# Substitutions in a minibinder against an HhH-GPD domain protein

The target is an HhH-GPD domain-containing protein from leotiomyceta.

Target sequence: MAVRRSSRQAIQATQTPTSKARATIKQRDKKAQVSSEIKDPNATRSQKFERWKTDSQNSPFPKHTRPTPEECKVAYDWLDERHASDIEEELKDPDIPETIPNVLDAIVVALLSAATSWSNCKRAMASMRQNYGSVYAYDEIMRRGREELQETIRCGGLHVRKSKLIFEMLGQVEDRNGKGNWDLNYLFNMSDEEAMKELLKYKGIGPKCAFVVMNWCLKREGFTVDTHVYRLAKLWGWTPESATREKTQAHLEHRIPSELKFRLHFLMIQHGRKCEYCRGGSKSQEPCEVARLLKGKE

Starting minibinder: MLSAAEISLMFTIAIRIFDRFSFVDPRAFNRVKRRLERARDRGGDFRALRRILTDFFFSDDDGDGFNNEFAVEFLLNRLLRLVRR

This is the structural model for those sequences.
């Protein structure tokens, strides 16, 4: 009795909040998350310090205590103020979603995109929006049955296989979470290994699909030491002068707080390309402001 | 246009990503990682990187059935954004 009298404005799927509202991916939002940790400093700061302390002991330079979390934050805030707009512009891509905030939604899009073009995937998604009101209307999709999903996504190709995979996935989620509970976002709080293993528990999700979800939704790229970051680390005293690139990579991976790694990587590269003092082949005699701040200048 | 340093960084980031998740399928992921390492060390270009990723996502050996043009293009565009800033 599809006519729900609900009744009123029944909001299905609990309006899985926002899965569709991909607000602009915000590197600043990740910074804001770091900044909001400052808004609640006693509890969050203490937890972050203990995690940092543990990670730091695994560095190839255990006696080299820099960067400290505070130094990372100082550099992050300074660099972000100067370079954020350049980075945000480069990360925009109107043809490829920057992120999907809900894990199950990302899984469903990944399944729809399998063995087809992105154009065909978008066509199937549009058909689902027309037929169900949303690609992510999981309660309605389950209620109306697999054969209806199969026909709804026919335009995207491989509709028999995809409808079966999606229904199996949704059924497994309900089996584990309870009927109507589509929330897999607890994966954001897991380590990479734990999150990947959790995804692989679902029949129909293999290593490639899980790999895509990990990188697209959970953004687990981390921090990478390139030639700019390598030079800046030495220039700022974050590594010993003797550090090789490989040991620099390992050291910074252990010293830089996890929540800063992704965006700080971009910010350092931008700065190392532009700053007259910090760039390769620098001819500047005066340290830039951030270099002075990090060298213990006032 | 990508410089040799930018392309080398794209390979390096991809190598790290496949290394981080190699526990999932060590044989397949380490094979891709080693292939990426060799291509980077030989000065491989963007086409070499795309080919290696395409071979991984279009392989039919894992029972996943996940041939995905989007996955290849998403990862390449992500790597490109990470290095072009």
């Amino acid at each position: 009795m599809a006519v729900r009298r609900s009744s009123r404005q029944a909001i299905q799927a609990t309006q899985t909040p926002t899965s569709k509202a991909r607000a602009t991916i915000k590197q600043r939002d990740k910074k804001a998350q770091v900044s909001s940790e400052i808004k609640d400093p006693n509890a969050t700061r203490s937890q972050k310090f203990e995690r940092w302390k543990t990670d730091s002991q695994n560095s190839p330079f255990p006696k080299h205590t820099r960067p400290t979390p505070e130094e990372c934050k100082v550099a992050y805030d300074w660099l972000d103020e100067r370079h954020a707009s350049d980075i945000e512009e480069e990360l925009k891509d109107p043809d490829i979603p920057e992120t999907i905030p809900n894990v199950l939604d990302a899984i469903v899009v990944a399944l729809l995109s399998a063995a087809t073009s992105w154009s065909n995937c978008k066509r199937a998604m549009a058909s689902m929006r027309q037929n169900y009101g949303s690609v992510y209307a999981y309660d309605e999709i389950m209620r109306r049955g697999r054969e209806e999903l199969q026909e709804t996504i026919r335009c995207g190709g491989l509709h028999v296989r995809k409808s079966k995979l999606i229904f199996e996935m949704l059924g497994q989620v309900e089996d584990r979470n309870g009927k109507g509970n589509w929330d897999l976002n607890y994966l954001f709080n897991m380590s990479d290994e734990e999150a990947m293993k959790e995804l692989l528990k679902y029949k129909g999700i293999g290593p490639k699909c899980a790999f895509v979800v990990m990188n697209w939704c959970l953004k687990r790229e981390g921090f990478t030491v390139d030639t700019h970051v390598y030079r800046l680390a030495k220039l700022w005293g974050w590594t010993p002068e003797s550090a090789t690139r490989e040991k620099t990579q390992a050291h910074l991976e252990h010293r830089i707080p996890s929540e800063l790694k992704f965006r700080l990587h971009f910010l350092m590269i931008q700065h190392g390309r532009k700053c007259e003092y910090c760039r390769g082949g620098s001819k500047s005699q005066e340290p830039c402001e951030v270099a002075r701040l990090l060298k213990g200048k006032e | 246009m990508l410089s040799a340093a930018e392309i080398s960084l794209m390979f390096t980031i991809a190598i790290r990503i496949f290394d981080r998740f190699s526990f999932v399928d060590p044989r397949a992921f380490n094979r891709v990682k080693r292939r990426l390492e060799r291509a980077r060390d030989r000065g491989g270009d963007f086409r070499a990187l795309r080919r290696i990723l395409t071979d991984f996502f279009f392989s039919d050996d894992d029972g996943d059935g996940f041939n995905n043009e989007f996955a290849v293009e998403f990862l390449l565009n992500r790597l490109l954004r990470l290095v072009r800033r």

Every structure here is a prediction, and every statement about binding is inferred from those structures rather than measured.

## 1. Ile13Val/Phe21Tyr/Glu69Leu

In the starting binder, Ile13 touches target Thr224, Phe21 lies against target Asp192, Met196, Phe211, Met214 and Arg220, and Glu69 grazes target Thr116 and Ser117. Predicted binding is essentially unchanged, so the starting design remains the current lead. The binder shifts, but Val13 still reaches Thr224, Tyr21 keeps the old partners except Arg220, and Leu69 stays peripheral.

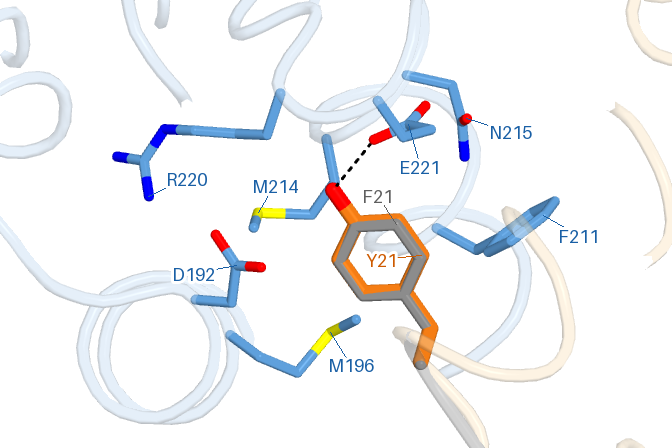
Phe21Tyr near target Met196, Phe211 and Met214, with the old side chain gray, the new one orange and target residues blue. Only one of the repeated predictions is pictured each time, with dashes for its possible hydrogen bonds; the discussion ignores those that don't recur across predictions.

## 2. Arg20Trp

Binder Arg20 forms a salt bridge with target Asp192 and a hydrogen bond to the backbone of target Arg220. The substitution leaves predicted stability about level and is not kept. In a shifted pose, Trp20 hydrogen-bonds to Asp192 and rests against target Glu221 and Gly222. The indole's new contacts may offset the lost ion pair.

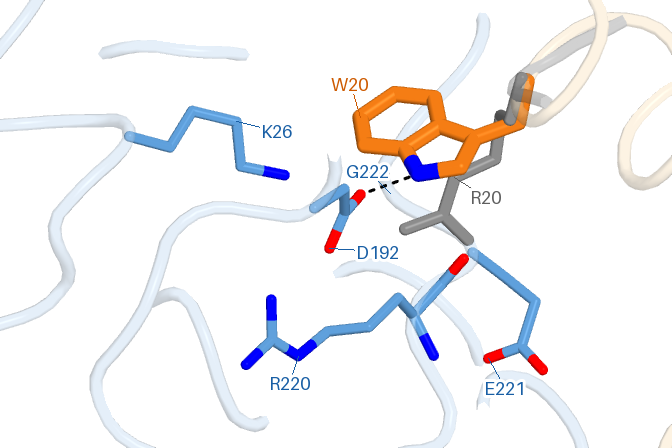
Arg20Trp beside target Asp192, Arg220, Glu221 and Gly222.

## 3. Glu69Asp/Phe74Gln/Leu75Phe

Binder Phe74 lies against target Asn215 and Trp216, while Glu69 and Leu75 only brush the target, the latter at Phe211. The variant is predicted to bind much like the current lead, which stands. Gln74 touches target Pro97 and Trp216, the larger Phe75 reaches Phe211 and Asn215, and Asp69 remains marginal. Gains and losses could be cancelling.

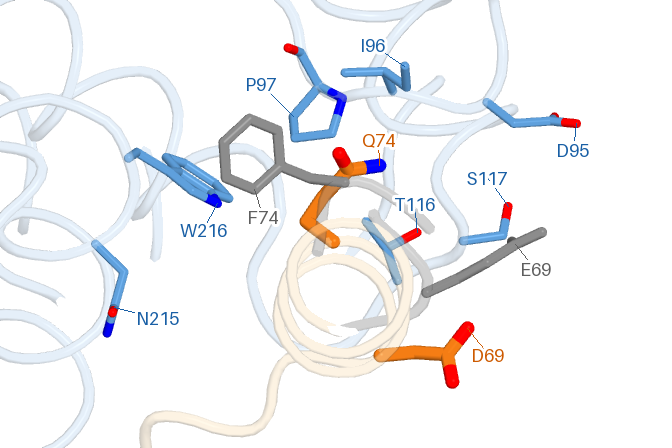
Phe74Gln and Glu69Asp with target Pro97, Thr116, Ser117, Asn215 and Trp216.

## 4. Phe21Tyr

This substitution alone adds a hydroxyl to the binder ring that sits among target Asp192, Met196, Phe211, Met214 and Arg220. No appreciable change in binding is predicted, and Phe21 stays. Tyr21 gives up Asp192 and Arg220 but holds the three nonpolar partners, suggesting that the ring matters here and the hydroxyl adds little.

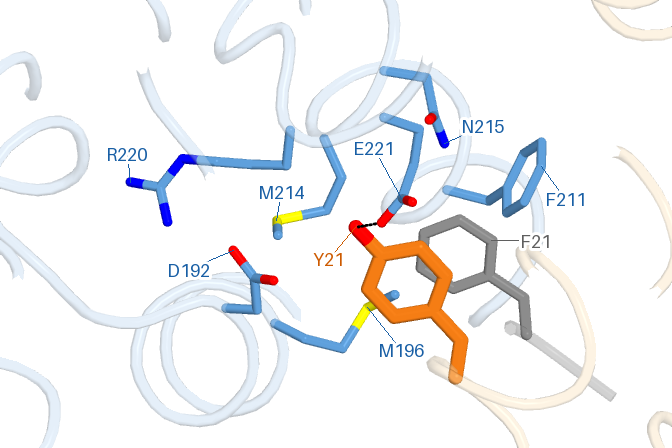
Phe21Tyr among target Asp192, Met196, Phe211, Met214 and Arg220.

## 5. Phe56Met/Ser59Gly/Arg85Tyr

Binder Phe56 and Ser59 both hydrogen-bond to target Lys208, and the terminal Arg85 touches target Ile269 and the like-charged Arg273. Together the substitutions are predicted to be neutral, and none is retained. Met56 preserves the backbone bond to Lys208, whereas Gly59 nearly loses contact. Tyr85 meets target Ile87, Glu90, Phe266 and Ile269 and hydrogen-bonds to Gln270, perhaps compensating for the looser hold on Lys208.

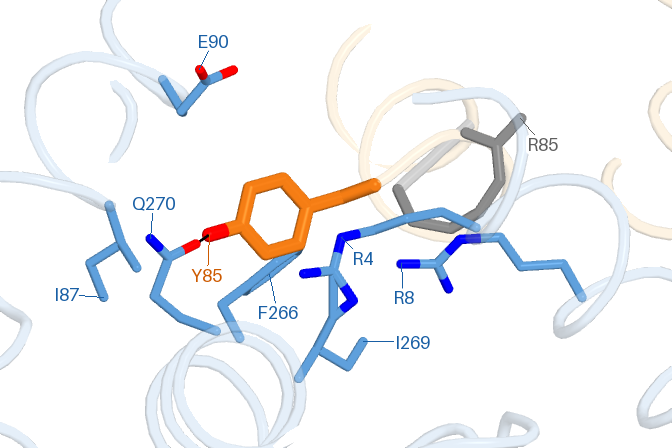
Arg85Tyr near target Ile87, Glu90, Phe266, Ile269 and Gln270.

## 6. Asn68Ser

Asn68, in the binder loop preceding helix 4, hydrogen-bonds to both the side chain and backbone of target Ser113. The substitution is predicted to stabilize the complex greatly, and this variant becomes the current lead.

Ser68 keeps the bond to the Ser113 side chain, and binder Phe66 gains a backbone-to-backbone hydrogen bond with target Ala115. The shorter side chain probably lets the loop settle into a better main-chain pairing while still supplying a polar partner for Ser113.

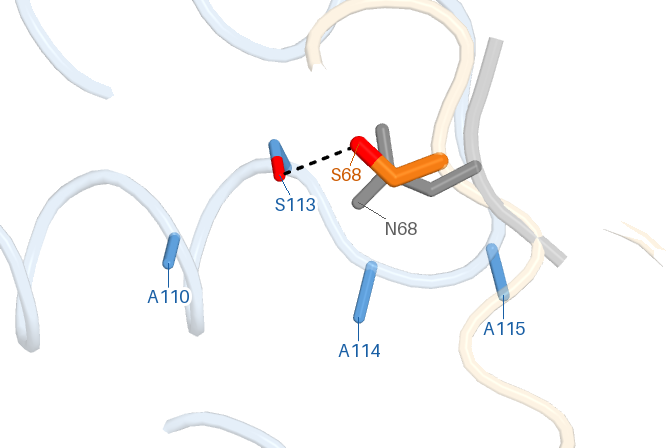
Asn68Ser beside target Ser113, Ala114 and Ala115.

## 7. Phe74Arg

In the new lead, binder Phe74 still rests against target Asn215 and Trp216. With arginine there, predicted binding is weaker, and the variant is dropped. Arg74 touches Trp216 and hydrogen-bonds to the backbone of target Glu98, but the binder moves and its Arg78 loses close contact with target Glu221. A long cationic side chain may fit poorly so near Arg78.

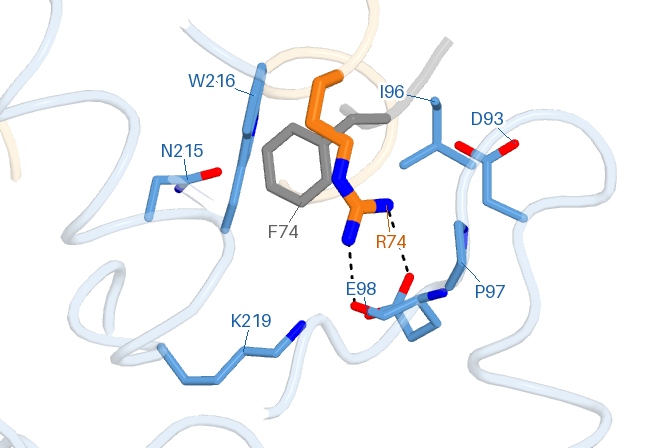
Phe74Arg with target Glu98, Asn215 and Trp216.

## 8. Phe21Val/Ser68Met/Arg85Ala

In the current lead, Phe21 covers the target patch around Met196 and Phe211, Ser68 bonds to target Ser113, and Arg85 forms a salt bridge with target Glu90. The combination is predicted to destabilize the complex severely and is discarded.

Val21 no longer reaches Asp192 or Met214, and Ala85 cannot pair with Glu90. Met68 leaves Ser113 for target Lys208, Cys209 and Val212, while binder Phe66 loses Lys208, Cys209 and its bond to Ala115. Methionine may displace the loop, although any of the three substitutions could contribute.

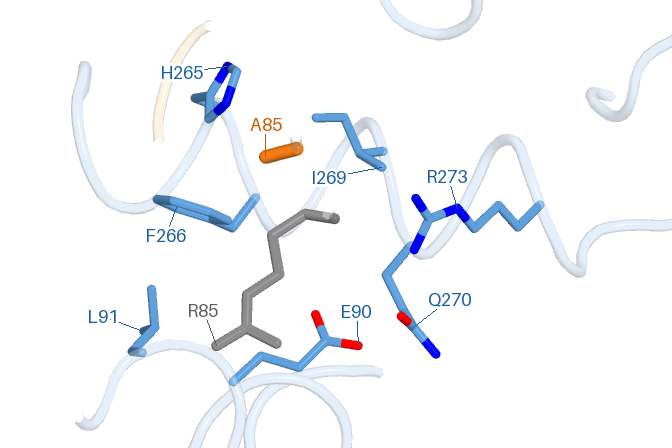
Arg85Ala near target Glu90, His265, Phe266 and Ile269.

## 9. Phe57Ala/Asp61His/Leu82Tyr

Binder Phe57 contacts target Lys208, Phe211 and Val212, Asp61 grazes target Arg8, and Leu82 touches target His265 and Phe266. Predicted binding is far weaker, so the current lead stands. Ala57 makes only a backbone bond to Lys208, His61 finds no lasting partner, and Tyr82 keeps leucine's neighbours. The Phe66 bond to target Ala115 also disappears. Removing the ring from the hydrophobic Phe211 surface is a plausible cause, but it is not tested alone.

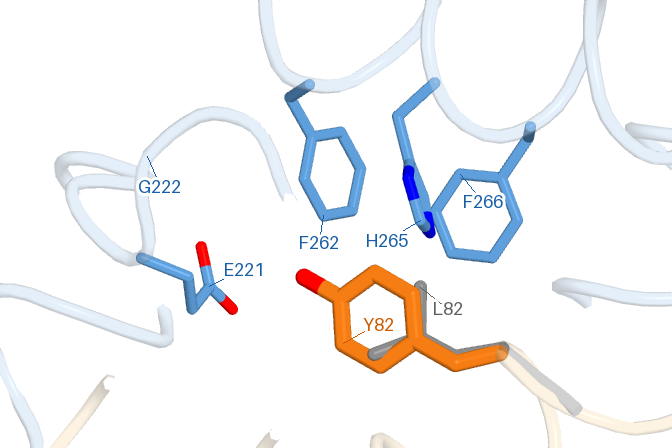
Leu82Tyr beside target His265 and Phe266.

## 10. Ile17Val/Glu69Met/Arg78Ala

Ile17 of the current lead touches target Phe211 and Glu221, and Glu69 hydrogen-bonds to the backbone of target Trp118. Arg78 bonds to the backbone of target Asn215 and lies against Glu221 and Phe262. These substitutions are predicted to destabilize the complex and are not kept. Val17 reaches only Phe211, Met69 merely skims target Thr116, and Ala78 has no steady partner. With the Phe66 bond to target Ala115 lost too, the cost may be spread over several sites.

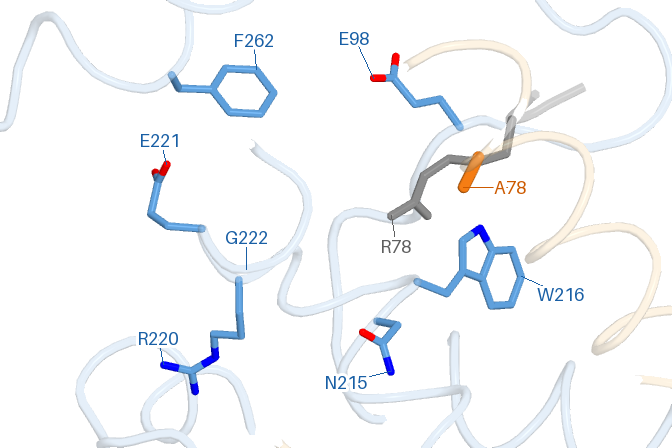
Arg78Ala with target Asn215, Glu221 and Phe262.

## 11. Leu82Arg

Binder Leu82 sits against the rings of target His265 and Phe266. Introducing a charge has little predicted effect, and leucine stays. Arg82 forms a salt bridge with target Glu221, while in the altered pose binder Ile17 loses Glu221 and binder Arg20 loses a salt bridge with target Glu253. The new ion pair appears only to balance what is given up.

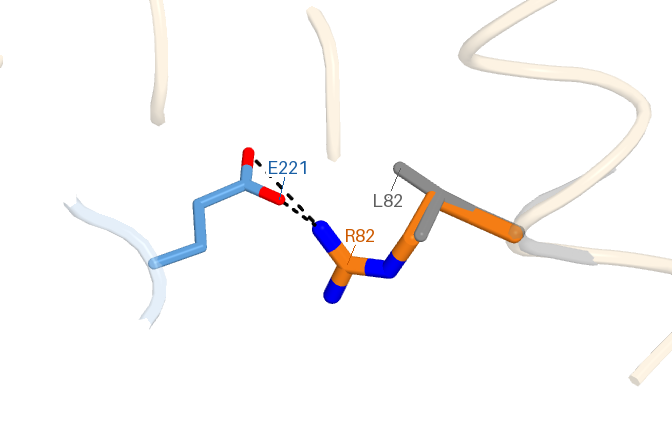
Leu82Arg beside target Glu221.

## 12. Asp61Ala/Asn67His/Leu82Trp

Binder Asp61 has only a glancing contact with target Arg8, Asn67 pairs its backbone with that of target Ala115, and Leu82 touches target His265 and Phe266. The complex is predicted to be about as stable as before, and the current lead is unchanged. Ala61 makes no steady contact, and His67 keeps the backbone bond, which needs no particular side chain. Trp82 hydrogen-bonds to target Glu221 and touches Thr224, Phe262 and His265, without evident net benefit.

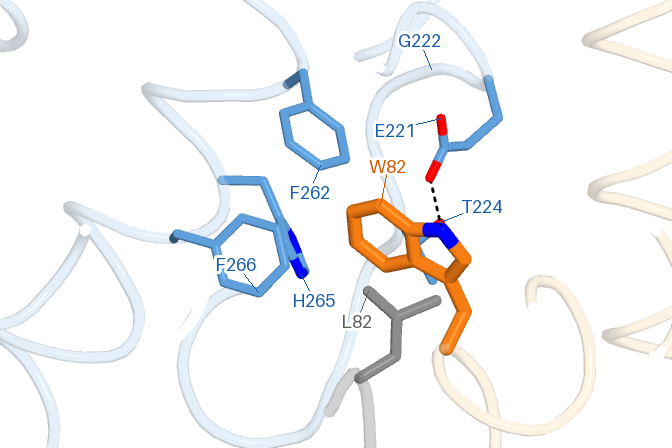
Leu82Trp among target Glu221, Thr224, Phe262 and His265.

## 13. Phe74Gln

Glutamine, this time alone, replaces the binder ring that contacts target Asn215 and Trp216. Predicted binding is stronger, making this variant the current lead. Gln74 touches target Ile96 and Trp216, and as the binder shifts, its Phe70, Arg81 and Leu82 gain target Val109, Glu98 and Phe262, respectively. The neutral amide may allow helix 4 to reseat more favorably than arginine does. The benefit seems to depend on context, since variant 3 carries the same substitution with no net gain.

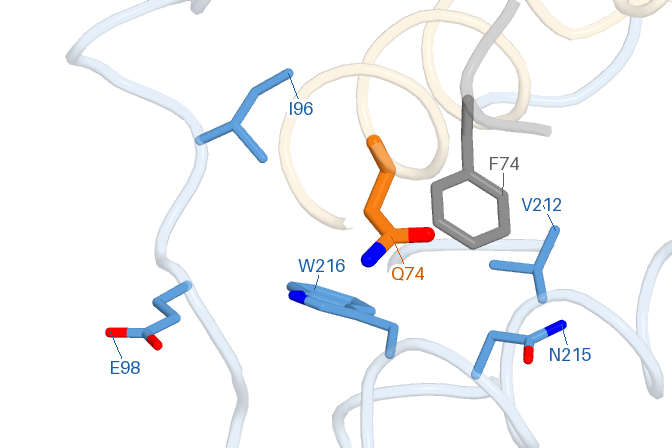
Phe74Gln with target Ile96, Asn215 and Trp216.

## 14. Glu73Arg

Binder Glu73 lies at the edge of the interface, just brushing target Ile96. Reversing its charge is predicted neither to stabilize nor to destabilize the complex noticeably, and it is not carried forward. Arg73 reaches target Trp118, while binder Leu82 loses target Phe266. Charge appears to matter little at this position.

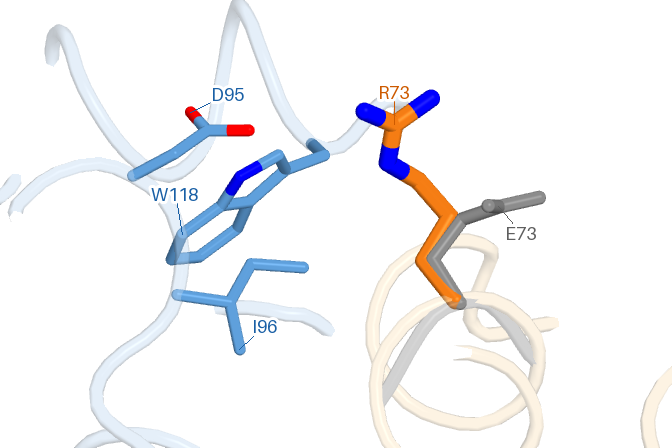
Glu73Arg near target Asp95, Ile96 and Trp118.

## 15. Ser59Trp/Ser68His/Leu82Asp

In the current lead, the Ser59 backbone bonds to target Lys208, Ser68 bonds to target Ser113, and Leu82 touches target Glu221, Phe262 and Phe266. Predicted binding is much weaker, and the variant is set aside. Trp59 retains the backbone bond, but His68 has no steady contact and the Phe66 bond to target Ala115 is lost. Asp82 keeps only Phe262. Crowding in the loop and a carboxylate near Glu221 are both plausible causes that this variant cannot separate.

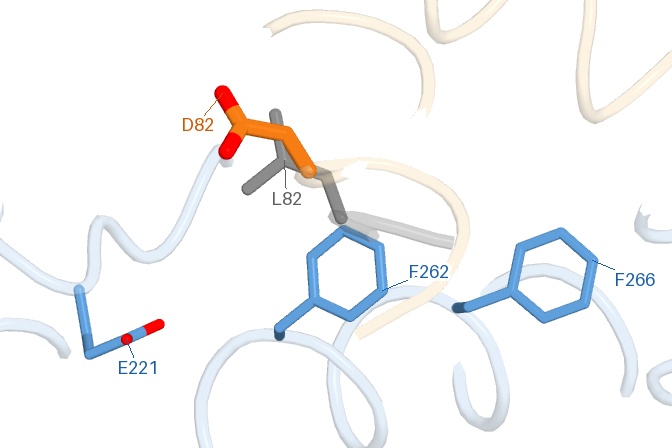
Leu82Asp with target Glu221, Phe262 and Phe266.

## 16. Ile17Met/Ser59Asp/Gln74Phe

Binder Ile17 touches target Phe211 and Glu221, Ser59 bonds through its backbone to target Lys208, and Gln74 contacts target Ile96 and Trp216. The combination is predicted to stabilize the complex and becomes the current lead.

Met17 and Asp59 keep their predecessors' contacts, and Phe74 returns to Asn215 and Trp216. In the adjusted pose, binder Val24 gains target Leu200, and binder Asp25 and Phe29 gain target Pro207. Flexible methionine may ease this fit, and aspartate may complement Lys208, though no salt bridge appears there. No substitution can be credited individually, and the gain does not show that Phe74 is preferable to Gln74.

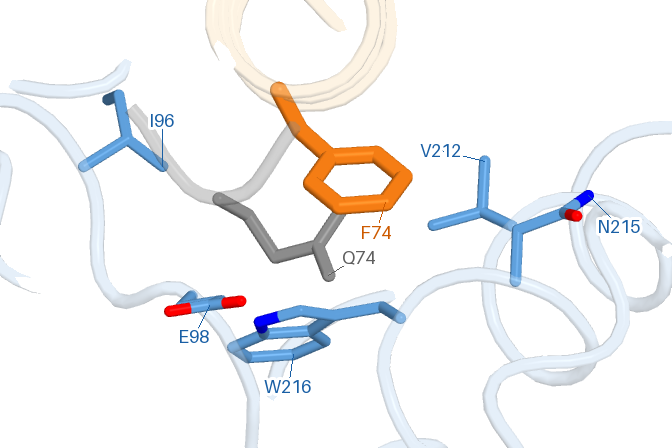
Gln74Phe with target Ile96, Asn215 and Trp216.

## What the predictions favor

Variant 16 is the best design overall, with a confidently modelled interface and far stronger predicted binding than the start. It differs from the start by Ile17Met/Ser59Asp/Asn68Ser.

Final minibinder: MLSAAEISLMFTIAIRMFDRFSFVDPRAFNRVKRRLERARDRGGDFRALRRILTDFFFDDDDGDGFNSEFAVEFLLNRLLRLVRR

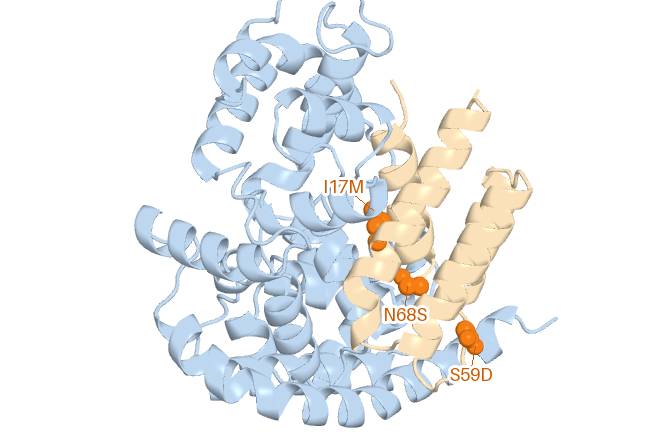
The final complex, with the target pale blue, the binder pale orange and the side chains that differ from the start as orange spheres.

The predictions favor hydrophobic coverage of the target surface around Met196, Pro207, Phe211 and Val212, supplied by binder Met17, Phe18, Phe21, Val24, Phe29 and Phe57. Position 21 accepts phenylalanine or tyrosine.

The clearest preference is for a small polar residue, serine, at binder position 68, facing target Ser113. It accompanies backbone pairing of binder Phe66 and Asn67 with target Ala115, while the backbones of binder residues 56, 59 and 64 hold target Lys208.

Along binder helix 4, Phe70 covers target Trp118 and Trp216, position 74 suits uncharged phenylalanine or glutamine, and Arg78 pairs with target Glu221. Binder positions 20, 73 and 82 tolerate some quite different side chains without predicted gain.

The predictions argue against arginine at binder position 74. Less certainly, because these changes occur only in combinations, they disfavor bulky residues at 68, aspartate at 82 and smaller side chains at 17, 21, 57 and 78. Every variant that loses the bond between binder Phe66 and target Ala115 has weaker predicted binding, so that pairing appears worth preserving.